User: The target is an actinomycete monooxygenase: MTGVAVVGGGQGGPGPAGARPPGNPLRRAFGQYATGVTVVTARGADGHRVAMTANSFTSVSLDPPLVLWCPGANAPSLPHFRSATHFAVHVLAADQHQLSSRFATPAEDKFADTPTTDGIAGTPLLEGVVARFQCRTVQFVDAGDHVVMIGEVEHYEAPGGEPLVFHSGRYHLATKHPDV

The starting nanobody is: QVQLQESGGGTVQPGGSLKLSCSAAPEISSYINAMGWFRQAPGQEREFVAGIILQDDYTYYADSVKGRFTISRDNAMNAVYLQMNSVKAEDTAVYYCAASEYHIDFTRPSYFDYWGQGTQVTVSS

How does it sit?

Model: Numbering each chain sequentially, the binder's CDR3 reaches the target's Arg27, Arg28, Thr53 and Phe166. CDR2 lies against the target's helical Ser101 and Arg102, and CDR1 meets its Gly169 and Arg170. Every structure and outcome here is computed, and none is confirmed by experiment.

User: What if the binder changes tyrosine 102 to threonine, aspartate 105 to methionine and arginine 108 to glycine?

Model: Tyr102 contacts the target's Arg27, Asn55, Phe166 and Gly169, Asp105 grazes its Ala104, and Arg108 meets its Asn74 and Pro76. The variant is predicted to be severely damaging. No reliable pose emerges, so the cause is unclear.

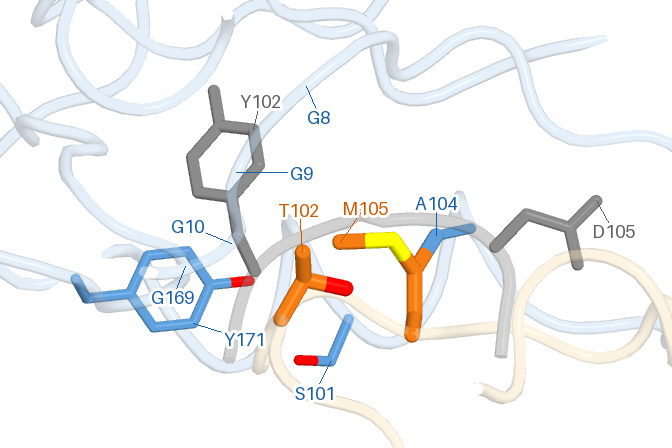
Tyrosine 102 to threonine and aspartate 105 to methionine (old side chains gray, new orange), with target Ala104 and Gly169 in blue. Dashes in these pictures mark polar contacts in a single prediction; the text counts only contacts that most of the models share.

User: And arginine 108 to glutamate?

Model: Arg108 hydrogen-bonds to the target's Asn74 backbone and rests on its Pro76. The substitution brings a large predicted gain, making this the incumbent. The glutamate only brushes those residues, so contacts explain little. Negative charge may better suit this arginine-rich target surface.

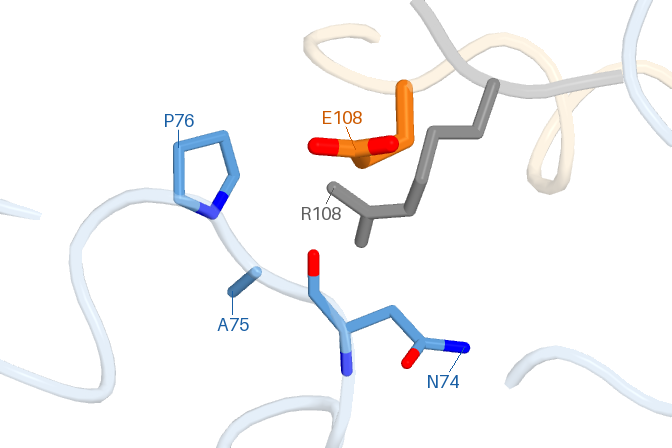
Arginine 108 to glutamate, with target Asn74, Ala75 and Pro76.

User: Histidine 103 to valine?

Model: His103 lies against the target's Val4 and Arg27. Valine is predicted to be tolerated, with no real change, so the incumbent stays. It meets the target's Tyr171 and bonds backbone to backbone with Gly169, which the binder's Asn33 releases, perhaps an even trade.

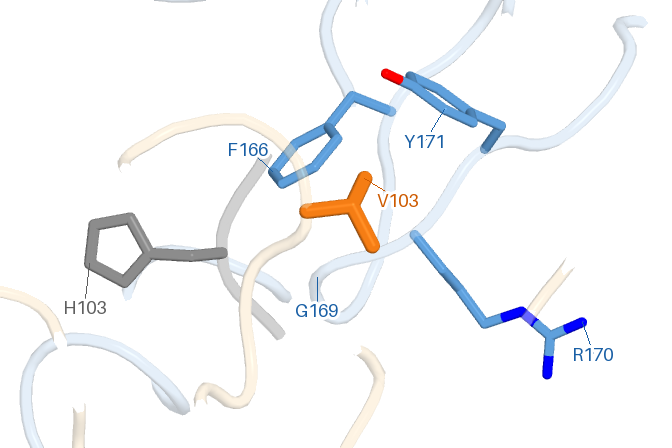
Histidine 103 to valine, with the old binder overlaid on the new pose, near target Gly169 and Tyr171.

User: What about tyrosine 111 to leucine?

Model: Tyr111 touches the target's Val4. This is a predicted loss. Leucine's backbone bonds to the target's Arg27, but the binder shifts and its Glu101 leaves the target's Asn24. The ring may help position CDR3.

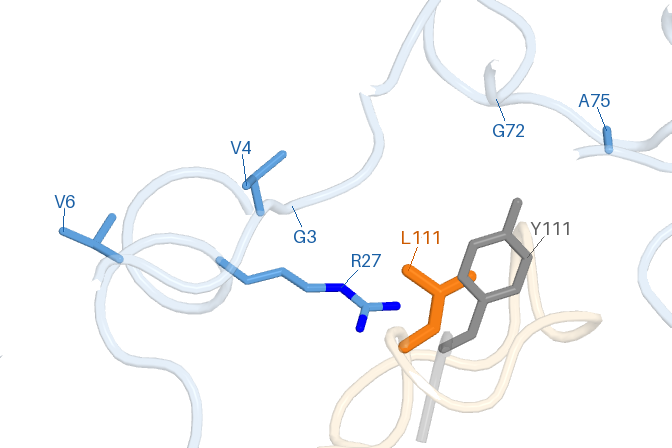
Tyrosine 111 to leucine, with target Val4 and Arg27.

User: Tyrosine 102 to asparagine?

Model: In the incumbent, Tyr102 spans the target's Arg27, Arg28, Ser168 and Gly169. A large predicted loss follows. Asparagine keeps only Arg27 as the pose moves, probably because a small amide cannot cover the ring's area.

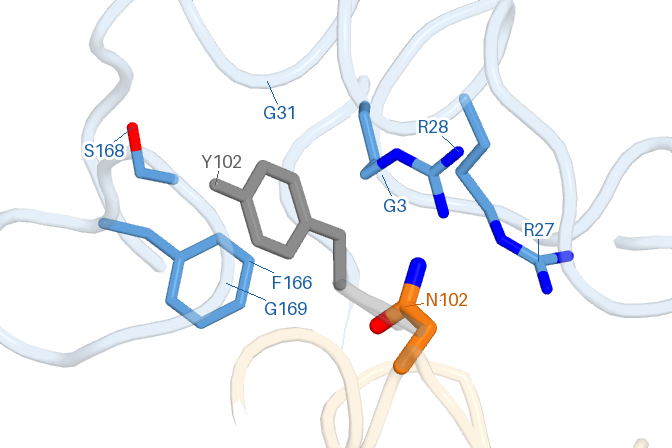
Tyrosine 102 to asparagine, with target Arg27, Arg28, Ser168 and Gly169.

User: Suppose isoleucine 104 to leucine, proline 109 to arginine and serine 110 to glutamate come together?

Model: Ile104 sits against the target's Val37, Thr53, Ala54, Asn55 and Phe166. Pro109 skims its Gly12, and Ser110 has no lasting partner. The combination is predicted to be advantageous and becomes the incumbent, keeping the binder's Glu108.

In a shifted pose, Leu104 retains all those partners except Ala54, Arg109 reaches the target's Met1 and Pro76, and Glu110 forms a salt bridge with its Arg27. Adding a charge pair while preserving nonpolar packing plausibly helps, though no substitution can be credited alone.

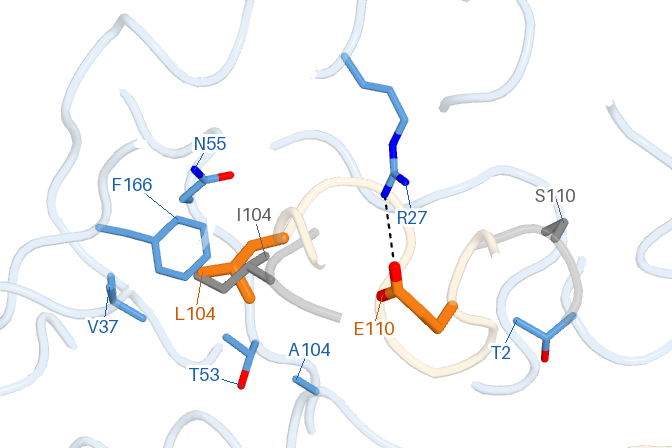
Isoleucine 104 to leucine and serine 110 to glutamate, with target Arg27, Val37, Thr53 and Phe166.

User: How do aspartate 56 to asparagine, tyrosine 58 to phenylalanine and histidine 103 to valine fare?

Model: Asp56 hydrogen-bonds to the target's Ser101, Tyr58 covers its Ser101, Arg102 and Thr105, and His103 touches its Arg27. Together they are predicted to be damaging. Asn56 adds bonds to the target's His97 and Gln98, Phe58 keeps its partners, and Val103 moves to the target's Phe166 and Tyr171. The binder's Tyr102 loses its hold on that Tyr171, which may outweigh the additions.

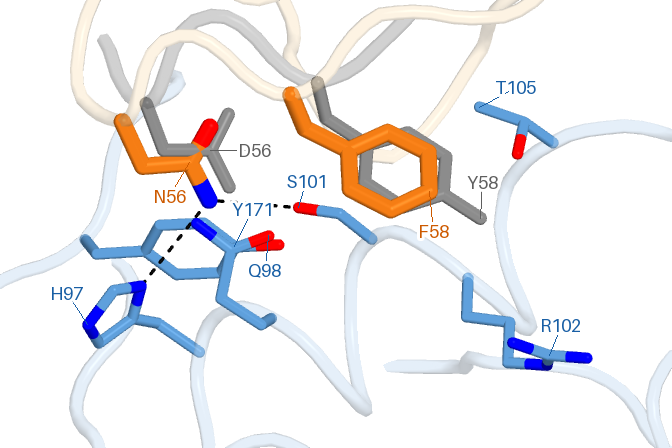
Tyrosine 58 to phenylalanine and aspartate 56 to asparagine, with target His97, Gln98, Ser101 and Arg102.

User: Phenylalanine 112 to tyrosine?

Model: Phe112 has no persistent target contact. The result is a predicted loss. Tyrosine finds no partner either, but the binder's Tyr102 leaves the target's Tyr171, and its Asp105 loses a salt bridge to the target's Arg27. The hydroxyl may disturb the loop indirectly.

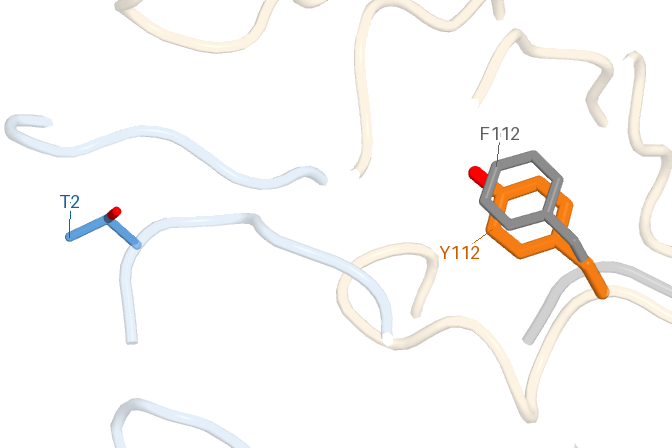
Phenylalanine 112 to tyrosine, with target Thr2.

User: Take asparagine 33 to glutamine, leucine 104 to proline and tyrosine 114 to lysine.

Model: Asn33 bonds to the target's Gly169 and Arg170, Leu104 occupies the patch around its Val37, and Tyr114 rests on its Pro22 and Gly23. This set is predicted to be strongly damaging. Gln33 loses steady contact, Lys114 scarcely reaches the target, and Pro104 moves toward the target's Arg27 and Phe30. Proline may distort CDR3, but any of the three could be responsible.

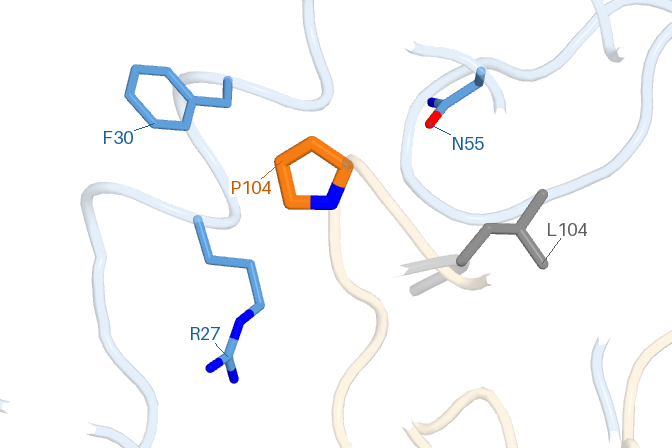
Leucine 104 to proline, with the old binder overlaid on the new pose, near target Arg27, Phe30 and Asn55.

User: Tyrosine 58 to phenylalanine on its own?

Model: Tyr58 lies across the target's Ser101, Arg102 and Thr105. Removing its hydroxyl gives a large predicted loss. The pose moves and the ring loses Thr105. The hydroxyl may suit this polar surface, but it has no evident hydrogen bond, so the size of the loss is unexplained.

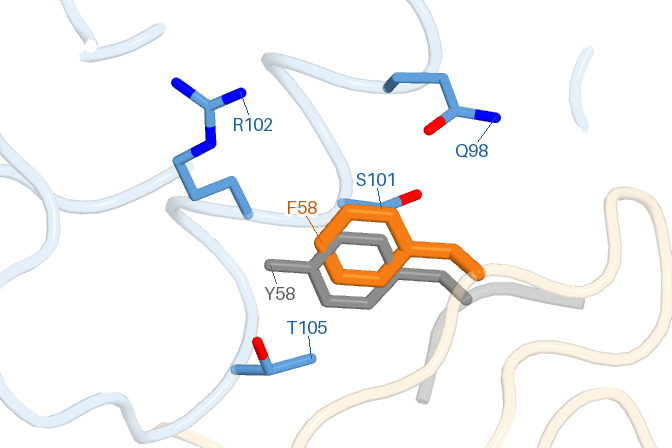
Tyrosine 58 to phenylalanine, with target Ser101, Arg102 and Thr105.

User: Tyrosine 102 to aspartate?

Model: Tyr102 now nestles against the target's Phe166 and Tyr171, hydrogen-bonding to the latter. Aspartate is predicted to be very damaging. It keeps only Phe166, and the binder's Asp105 and Phe106 let go of the target's His146. A short, charged side chain seems a poor substitute beside aromatic rings.

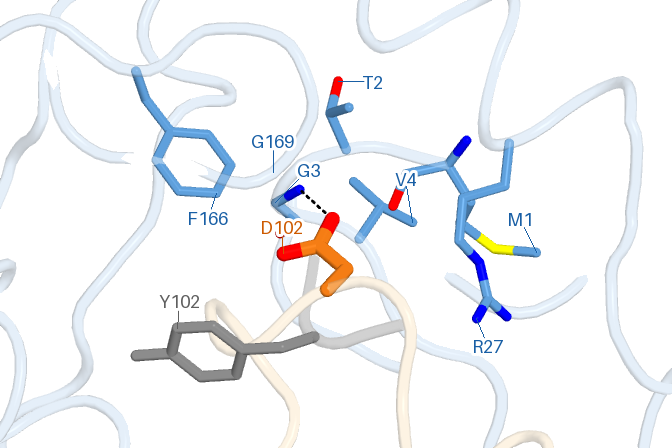
Tyrosine 102 to aspartate, with target Arg27, Phe166 and Gly169.

User: What of tyrosine 60 to methionine, tyrosine 102 to methionine and arginine 109 to asparagine?

Model: Tyr60 contacts the target's Thr105 and Pro106, Tyr102 its Phe166 and Tyr171, and Arg109 its Met1 and Pro76. The trio yields a predicted loss. Met60 keeps only Thr105, and Asn109 only Pro76. Met102 meets both target rings and Gly169 without the hydrogen bond. Its nonpolar bulk may partly replace tyrosine, though the effects cannot be separated.

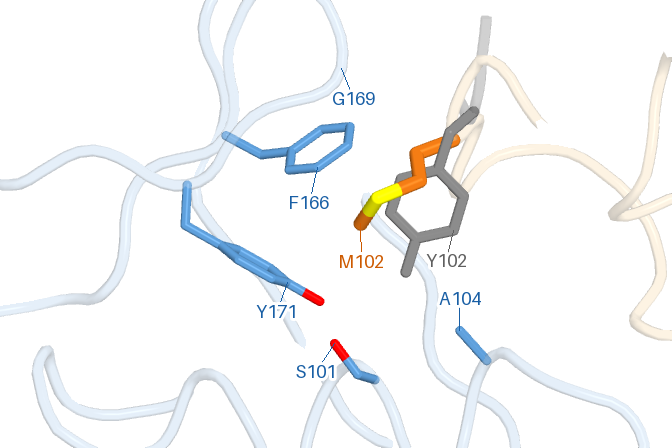
Tyrosine 102 to methionine, with target Phe166, Gly169 and Tyr171.

User: Glutamine 55 to methionine, tyrosine 58 to valine and leucine 104 to histidine?

Model: Gln55 bonds to the target's Tyr171 backbone, Tyr58 leans on its Ser101 and Arg102, and Leu104 on its Val37 and Phe166. The predicted loss is large, and no dependable pose results. Losing a hydrogen bond donor, a ring and an aliphatic side chain together may remove too much support.

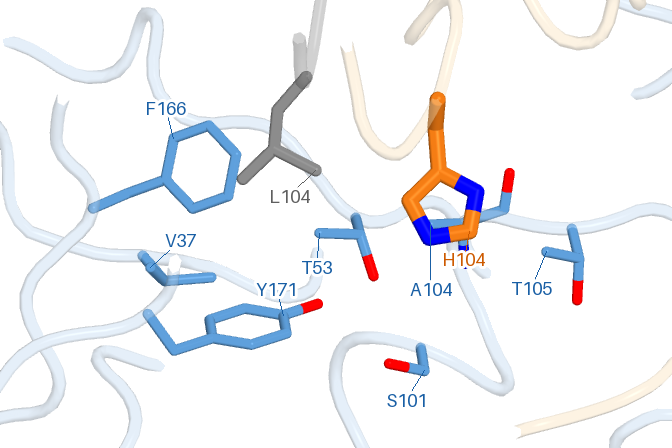
Leucine 104 to histidine, with the variant overlaid on the earlier pose, near target Val37, Thr53 and Phe166.

User: Tyrosine 31 to arginine?

Model: Tyr31 rests against the target's Arg28. The substitution is predicted to be heavily damaging. Arg31 still touches that residue but puts two positive charges together, and repulsion probably drives the accompanying shift in pose.

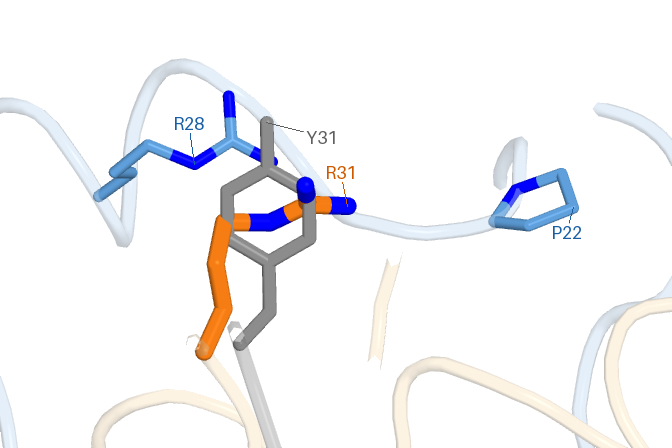
Tyrosine 31 to arginine, with target Pro22 and Arg28.

User: And tyrosine 31 to phenylalanine, asparagine 33 to serine and leucine 104 to lysine?

Model: Tyr31 meets the target's Arg28, Asn33 its Gly169 and Arg170, and Leu104 its Val37, Thr53, Asn55 and Phe166. Here the predicted loss is severe. Phe31 retains its partner, but Ser33 merely grazes Gly169, and Lys104 hardly reaches Thr53. Serine may be too short and lysine too polar, though neither is tested alone.

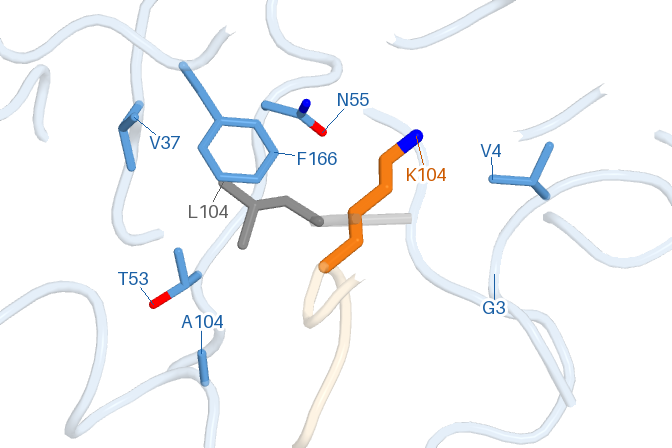
Leucine 104 to lysine, with target Val37, Thr53, Asn55 and Phe166.

User: What does histidine 103 to valine do alone in the present incumbent?

Model: His103 contacts the target's Arg27. This time valine is predicted to be damaging. It again meets the target's Gly169 and Tyr171, but the binder shifts, parting its Asp56 from the target's Ser101 and its Tyr58 from the target's Arg102. The same substitution apparently costs more once CDR3 sits differently.

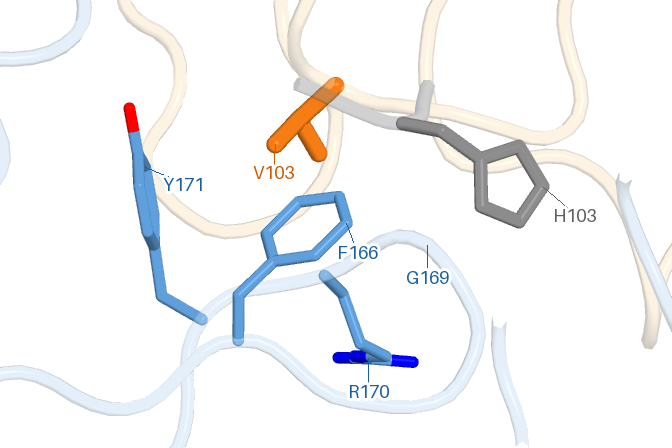
Histidine 103 to valine, with the old binder overlaid on the new pose, near target Phe166, Gly169 and Tyr171.

User: Which design is best overall?

Model: It carries arginine 108 to glutamate, isoleucine 104 to leucine, proline 109 to arginine and serine 110 to glutamate: QVQLQESGGGTVQPGGSLKLSCSAAPEISSYINAMGWFRQAPGQEREFVAGIILQDDYTYYADSVKGRFTISRDNAMNAVYLQMNSVKAEDTAVYYCAASEYHLDFTEREYFDYWGQGTQVTVSS

It shows a large predicted gain over the start, with a confidently modelled interface. The binder's Glu108 now hydrogen-bonds to the target's Ser77 and forms a salt bridge with the target's Lys110.

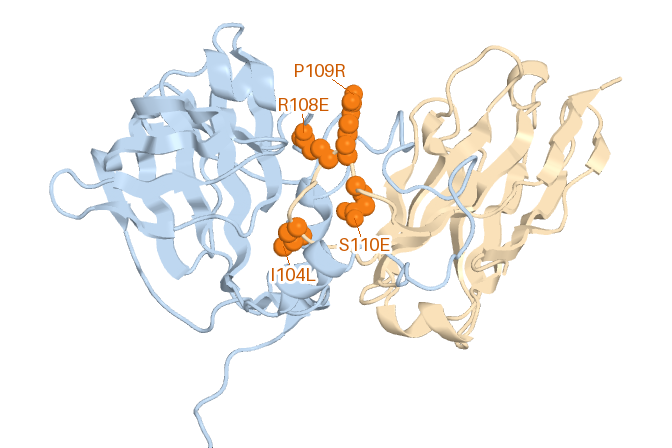
The final complex, with the target pale blue, the binder pale orange and side chains that differ from the start as orange spheres.

User: So what does this target want from a binder?

Model: The predictions favor acidic CDR3 residues facing the target's positive charges: glutamate at binder position 108 near its Lys110, with Asp105, Glu110 and Asp113 around its Arg27 and Glu101 at its Arg28. They favor the binder's Tyr102 against the target's Phe166 and Tyr171, and its Tyr58, hydroxyl included, against the target's Ser101 and Arg102. An aliphatic side chain at binder position 104 and asparagine at 33 also look preferred, though that evidence comes from combined substitutions.

They disfavor positive charge beside the target's Arg28 and small polar residues at binder position 102. They also argue for keeping the binder's His103, Tyr111 and Phe112, since even a residue with little target contact may help hold CDR3 in place.